# Mutating a nanobody against a polymerase beta nucleotidyltransferase domain-containing protein

Target sequence: MNAVNLVRIKKIDDELIDYIARLVTEVIAPEKIIVFGSYAYGTPGKESDIDILVIVKESSLPRYKRSIPLYKELSGILIPKDLLVYTEDEIDEWSEVPQSFITTICKKGRVIYEKDKA

Starting nanobody, numbered sequentially rather than by an antibody scheme: QVKLEESGGGSVQTGGSLRLTCAASGRTSSILAVGWFRQAPGKEREFVSGINLSVDRTGYADSVKGRFTISRDNAKNTVDLQMNSLKPEDTAIYYCAARNFAFGIDKAEKYDYWGQGTQVTVSS

Co-folded model of the target and the binder:
Amino acid sequence: MNAVNLVRIKKIDDELIDYIARLVTEVIAPEKIIVFGSYAYGTPGKESDIDILVIVKESSLPRYKRSIPLYKELSGILIPKDLLVYTEDEIDEWSEVPQSFITTICKKGRVIYEKDKA
Amino acid sequence: QVKLEESGGGSVQTGGSLRLTCAASGRTSSILAVGWFRQAPGKEREFVSGINLSVDRTGYADSVKGRFTISRDNAKNTVDLQMNSLKPEDTAIYYCAARNFAFGIDKAEKYDYWGQGTQVTVSS
Repeated sequence: MNAVNLVRIKKIDDELIDYIARLVTEVIAPEKIIVFGSYAYGTPGKESDIDILVIVKESSLPRYKRSIPLYKELSGILIPKDLLVYTEDEIDEWSEVPQSFITTICKKGRVIYEKDKA
Repeated sequence: QVKLEESGGGSVQTGGSLRLTCAASGRTSSILAVGWFRQAPGKEREFVSGINLSVDRTGYADSVKGRFTISRDNAKNTVDLQMNSLKPEDTAIYYCAARNFAFGIDKAEKYDYWGQGTQVTVSS
């Protein structure tokens, strides 16, 4: 992702989101990637942020450190980003809590990548 | 693994109709996009139609817009391509393809799973 690509990124569109999903799969081993926020729920028009939940099988890192390599890889994209990385166990733990932030993302967000299950 | 099987191909005259079905089996829960592609002899495989299963959005090649309709049936785990007003230039082997990403439905190189293809022949 170079200066030419930065000039072409004037709004969030499907091609950008697909590109981001592919980069995420190259950096981290996701089970699922979900876009949420204004791009997922918004009306036709401008989306100002990229909001992505990445679900991984497991992690030895505290939650706040898991997204660091993603921010580094995506730094060439100058649109503001909110990148969350949760484990499957953390998702399951919240799944029975009504209207939790994570449960809402899983219900209303749009799945943009899902790993093949063995 | 995901397995894809096309059906519904055959021979029709110009102006006729065919309905192609892509049936998916195996571990299909991870499939987020399905596309139909076609290849005539001596030509590159080209996009015909696709569906983003995550947001239920469809796309069509310009050459088939208004004549072809893609749809899905979640109960049967199939994706159909209704082809109306067929022309000799629609003659090709038609392939169903699937991928784990919701977007990029019109790029053959992005698809991981492919059916064996079904022949469609449109005579004058």

All structures and binding effects here are computed rather than measured, and they may be mistaken.

## Asparagine 100 to aspartate

With the starting nanobody as the template, what does an acid at CDR3 position 100 do?

Prediction: The variant comes out far behind, with no reliable pose. The nanobody's Asn100 rests against target Tyr113 and hydrogen bonds to Asp116 and the Glu114 backbone. Aspartate has a similar shape, but it cannot donate side-chain hydrogen bonds and probably repels these acidic neighbours.

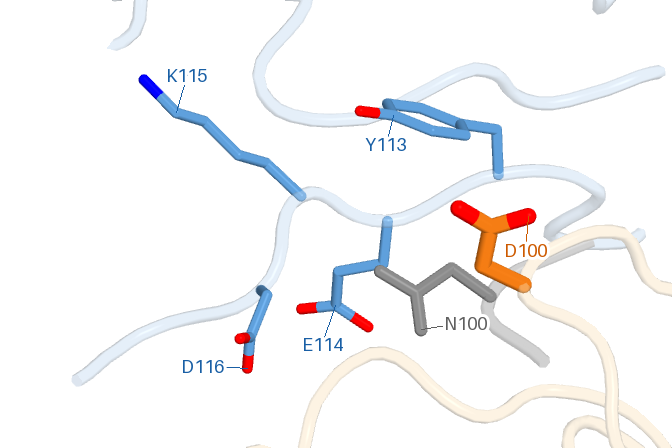
Asparagine 100 (gray) to aspartate (orange), with target Tyr113, Glu114, Lys115 and Asp116 in blue. Each close-up shows one of several predicted models, with close polar atoms joined by dashes; some don't hold up in repeat predictions, and the text doesn't count them.

## Phenylalanine 101 to leucine

Can leucine stand in for the next residue in CDR3?

Prediction: It falls far behind the template, and no convincing complex forms. Phe101 lies against the target's helical Ala21, Arg22 and Thr25 and its strand residue Tyr113. Leucine may be too small to span helix and strand.

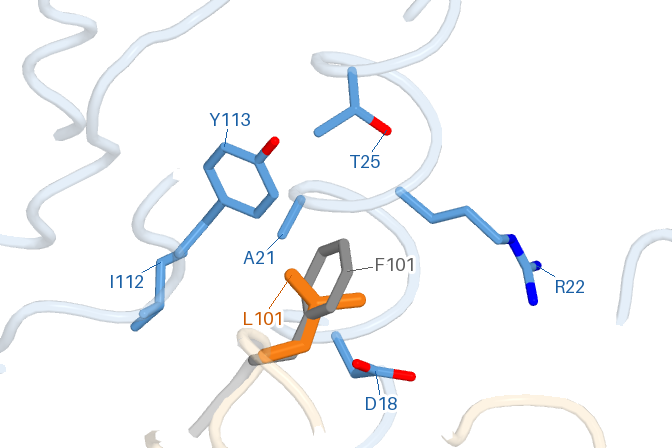
Phenylalanine 101 to leucine, near target Ala21, Arg22, Thr25 and Tyr113.

## Phenylalanine 103 to leucine

What about the same mutation further along the loop?

Prediction: This one comes out about level. Like the ring it replaces, Leu103 touches target Asp14, Ile17, Asp18 and Ile112, so an aromatic seems optional here. In CDR2, Val55 loses contact with target Arg110, and Arg57 ends up near that like charge. The template stays unchanged.

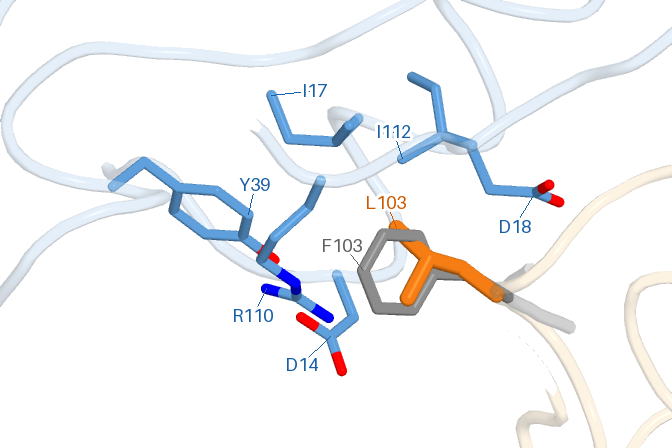
Phenylalanine 103 to leucine, near target Asp14, Ile17, Asp18 and Ile112.

## Tyrosine 113 to arginine

How does a positive charge fare in place of the nanobody's own Tyr113, in CDR3?

Prediction: Arginine comes out ahead. The tyrosine leans on target Asp116 and hydrogen bonds to it, whereas arginine forms a salt bridge. That charge pairing seems to outweigh the packing lost between the nanobody's Arg27 and target Lys117. This variant becomes the template.

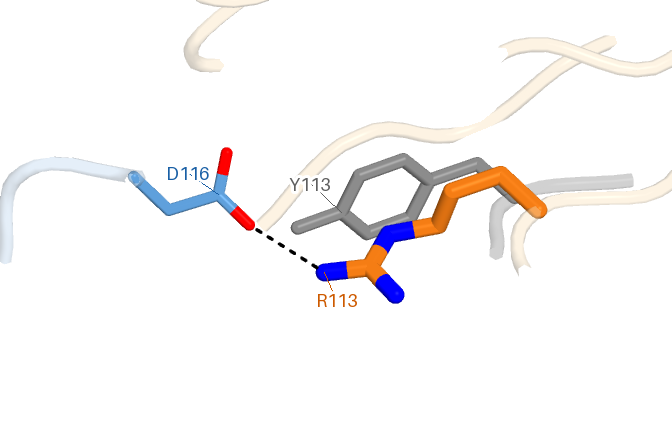
Nanobody tyrosine 113 to arginine, beside target Asp116.

## Phenylalanine 103 to tyrosine

What happens when the ring at 103 carries a hydroxyl?

Prediction: The variant moves ahead, and Tyr103 joins the template. It still sits against target Asp14, Ile17, Asp18 and Ile112. A more polar ring might suit this partly acidic site, but no new hydrogen bond appears, and the contacts do not explain the gain.

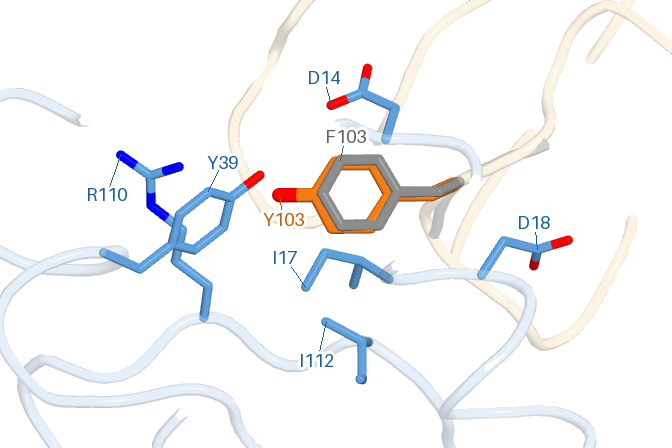
Phenylalanine 103 to tyrosine, near target Asp14, Ile17, Asp18 and Ile112.

## Tyrosine 103 to glycine

Does position 103 need a side chain at all?

Prediction: Glycine lands far behind, without a dependable pose. Removing the ring presumably leaves a gap over target Ile17 and Ile112, and glycine may also make CDR3 floppier.

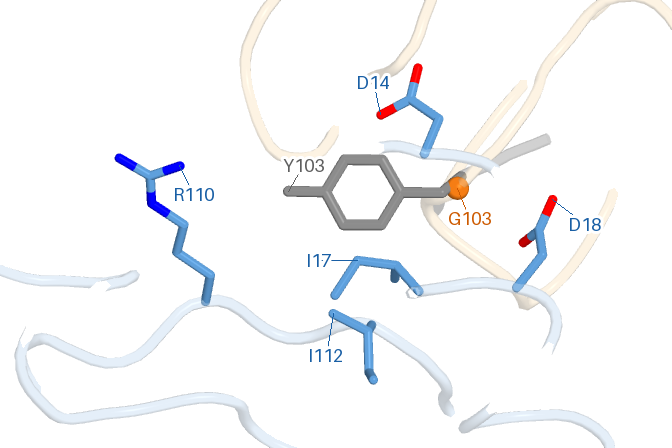
Tyrosine 103 to glycine, near target Asp14, Ile17, Asp18 and Ile112.

## Leucine 32 to isoleucine

How does the interface respond to swapping this CDR1 leucine for its isomer?

Prediction: The variant trails by a wide margin, and its placement is uncertain. Leu32 lies along the target strand at Val111, Ile112 and Tyr113. Isoleucine is similarly hydrophobic but branches closer to the backbone, so shape is the likely problem.

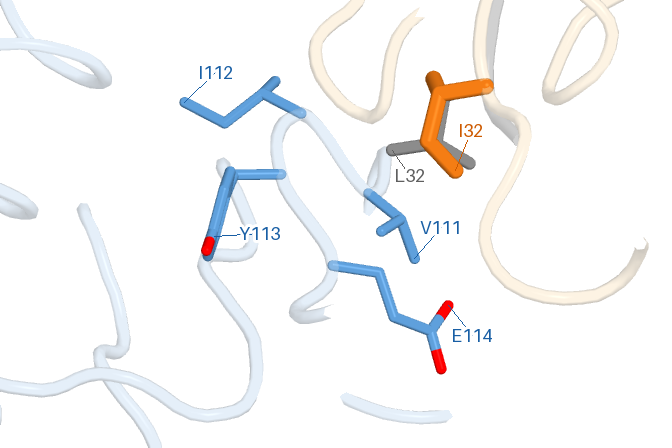
Leucine 32 to isoleucine, laid onto the template's pose near target Val111, Ile112 and Tyr113.

## Phenylalanine 101 to leucine, revisited

How does this mutation fare now that the template carries Tyr103 and Arg113?

Prediction: It again comes out far behind, with no trustworthy pose. The mutations adopted since apparently cannot make up for losing the ring against target Ala21, Arg22, Thr25 and Tyr113.

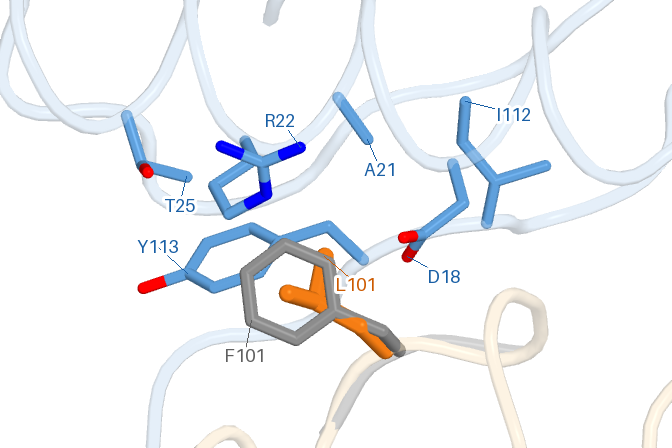
Phenylalanine 101 to leucine, among target Ala21, Arg22, Thr25 and Tyr113.

## Arginine 113 to glutamate

What if the charge at nanobody position 113 is reversed?

Prediction: Glutamate comes out behind. The salt bridge to target Asp116 gives way to an acid facing an acid. The nanobody's Asn100 also loses its hydrogen bond to Asp116, and Arg27 lets go of target Ala118, suggesting that repulsion unsettles the target's tail.

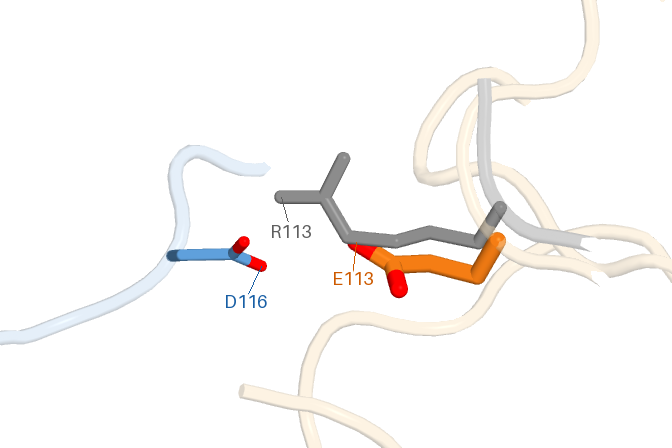
Nanobody arginine 113 to glutamate, beside target Asp116.

## Serine 54 to leucine

What does a hydrophobic side chain do at this CDR2 position?

Prediction: It puts the variant well behind, with no clear binding pose. Ser54 hydrogen bonds to the backbone of target Val111. Leucine's side chain cannot make that bond and may crowd the strand.

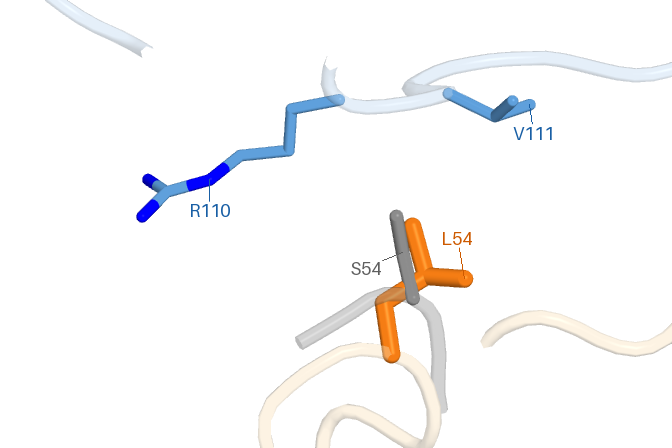
Serine 54 to leucine, near target Arg110 and Val111.

## Phenylalanine 101 to methionine

Can a flexible hydrophobic chain take the place of the ring at 101?

Prediction: Methionine finishes far behind and yields no credible complex. Together with the leucine results, this suggests that the surface formed by target Ala21, Arg22, Thr25 and Tyr113 needs a broad, flat ring.

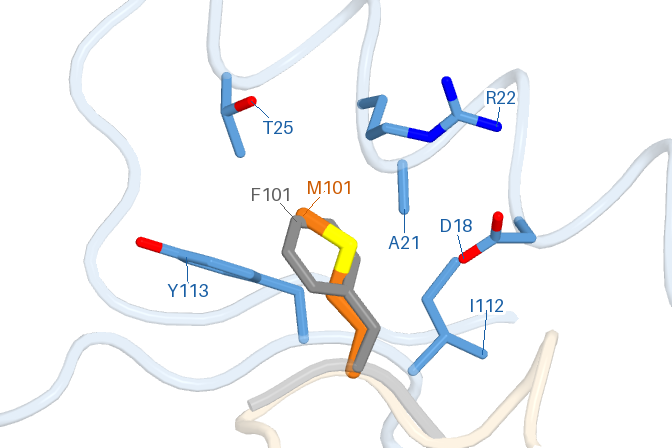
Phenylalanine 101 to methionine, near target Ala21, Arg22, Thr25 and Tyr113.

## Serine 54 to glutamate

How does an acid fare at position 54, close to target Arg110?

Prediction: The variant drops far behind, and the pose is unresolved. Any attraction to the arginine seems insufficient. Glutamate is longer than serine and cannot donate a hydrogen bond from its side chain to the target's Val111 backbone.

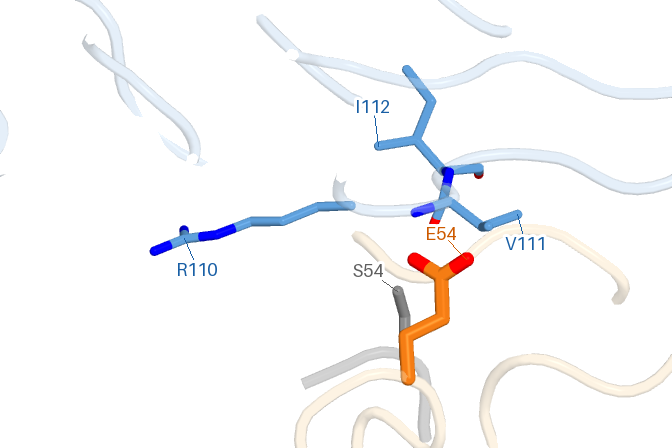
Serine 54 to glutamate, laid onto the template's pose near target Arg110, Val111 and Ile112.

## Serine 54 to glutamine

And what about a neutral, polar side chain at the same spot?

Prediction: Glutamine also comes out far behind. It touches target Val111 but does not reproduce serine's hydrogen bond. Meanwhile the nanobody's Asn100 gains packing against target Glu114 and loses its bond to Asp116. Every replacement tried at 54 is larger than serine, which points to a need for a short hydrogen-bonding group.

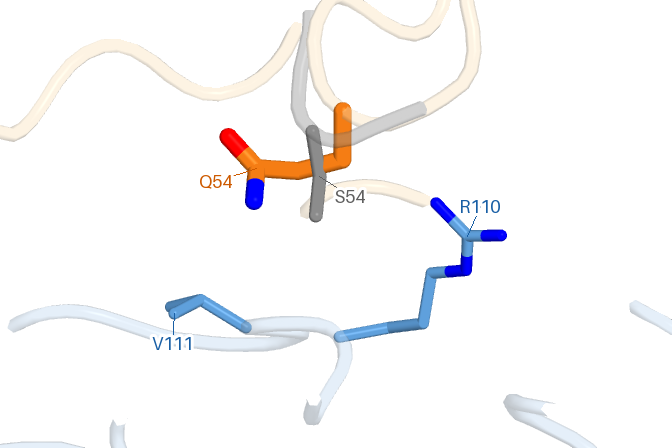
Serine 54 to glutamine, near target Arg110 and Val111.

## Asparagine 100 to arginine

What does a positive charge at position 100 do beside target Asp116?

Prediction: The variant comes out behind. Arg100 forms a salt bridge with Asp116, packs against target Tyr113, Lys115 and Asp116, and keeps the main-chain bond with Glu114. In CDR1, Ser30 and Leu32 add packing against target Asp116 and Glu114, respectively.

However, asparagine's side-chain hydrogen bond to the Glu114 backbone is gone. Aspartate cannot donate that bond either, so it may matter more than the added contacts.

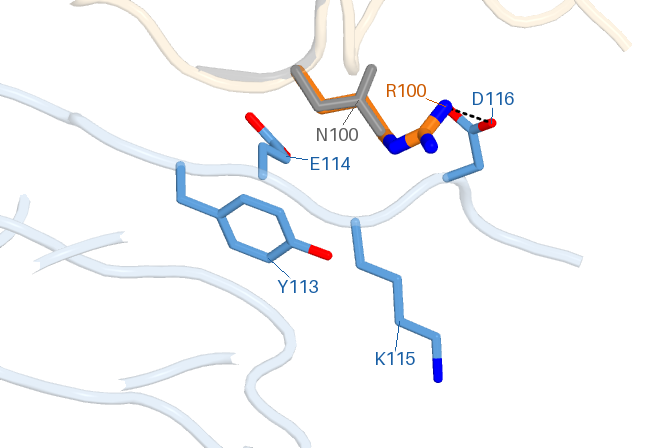
Asparagine 100 to arginine, near target Tyr113, Glu114, Lys115 and Asp116.

## Tyrosine 103 to isoleucine

How does isoleucine compare with the template's ring at 103?

Prediction: It ends up far behind, with no settled pose. Tyr103 covers target Asp14, Ile17, Asp18 and Ile112, and leucine keeps those contacts in the earlier variant. Isoleucine's branch next to the backbone may therefore be the obstacle, either distorting the loop or fitting the site poorly.

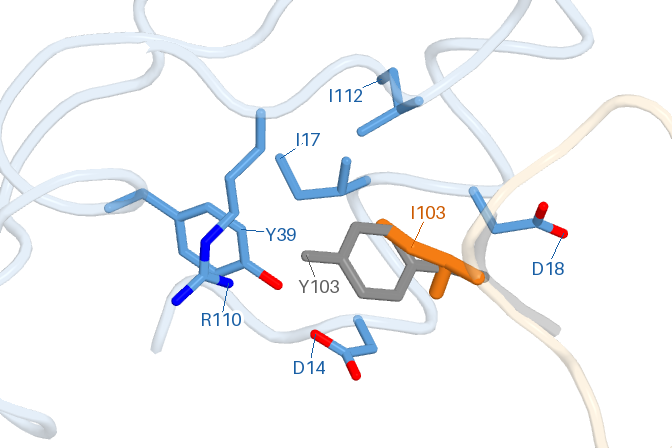
Tyrosine 103 to isoleucine, near target Asp14, Ile17, Asp18 and Ile112.

## Lysine 110 to arginine

Does it matter which positive side chain occupies the nanobody's position 110, in CDR3?

Prediction: Arginine pulls ahead and enters the template. Lysine forms a salt bridge with target Asp18, and arginine keeps it while also reaching Glu15. It packs against target Arg22 too, despite their like charges. Its broad charged tip probably lets it engage both acids on the helix.

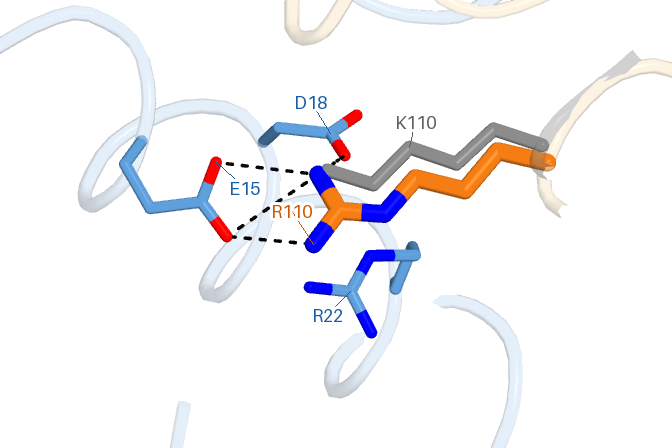
Nanobody lysine 110 to arginine, near target Glu15, Asp18 and Arg22.

## The final design

The best design overall combines phenylalanine 103 to tyrosine, lysine 110 to arginine and tyrosine 113 to arginine, all in CDR3. It comes out far ahead of the starting nanobody in the prediction, with a confidently modelled interface.

Final sequence: QVKLEESGGGSVQTGGSLRLTCAASGRTSSILAVGWFRQAPGKEREFVSGINLSVDRTGYADSVKGRFTISRDNAKNTVDLQMNSLKPEDTAIYYCAARNFAYGIDKAERYDRWGQGTQVTVSS

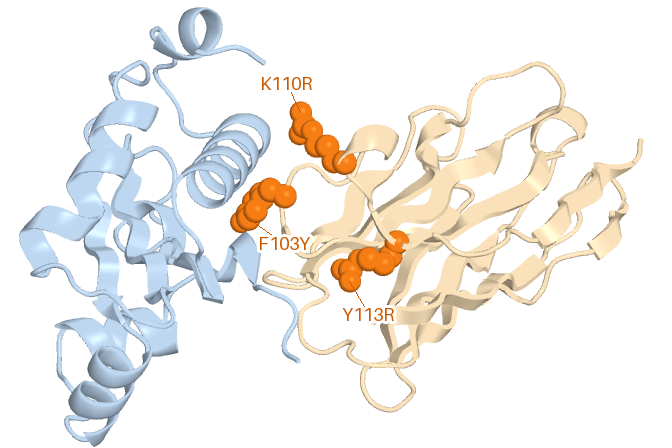
The whole final complex, with the target in pale blue, the nanobody in pale orange and the mutated side chains as orange spheres.

## What this target wants from a binder

The predictions favor a binder that covers the target's helix from Asp14 to Thr25 and the neighbouring strand and tail from Arg110 to Ala118. Packing relies on the nanobody's Leu32 along the strand, an aromatic Phe101 between strand and helix, and a bulky residue at 103, where tyrosine does best and leucine about matches phenylalanine. Short polar side chains, Ser54 and Asn100, supply hydrogen bonds to the target's backbone at Val111 and Glu114.

They also favor arginine at nanobody position 110, facing target Glu15 and Asp18, and at 113, facing Asp116. They disfavor acids at 100 or 113, larger side chains at 54, leucine or methionine at 101, isoleucine at 32 or 103, and glycine at 103. Positive charge is not favored everywhere: at 100, asparagine's precise hydrogen bonding appears to be worth more than a new salt bridge.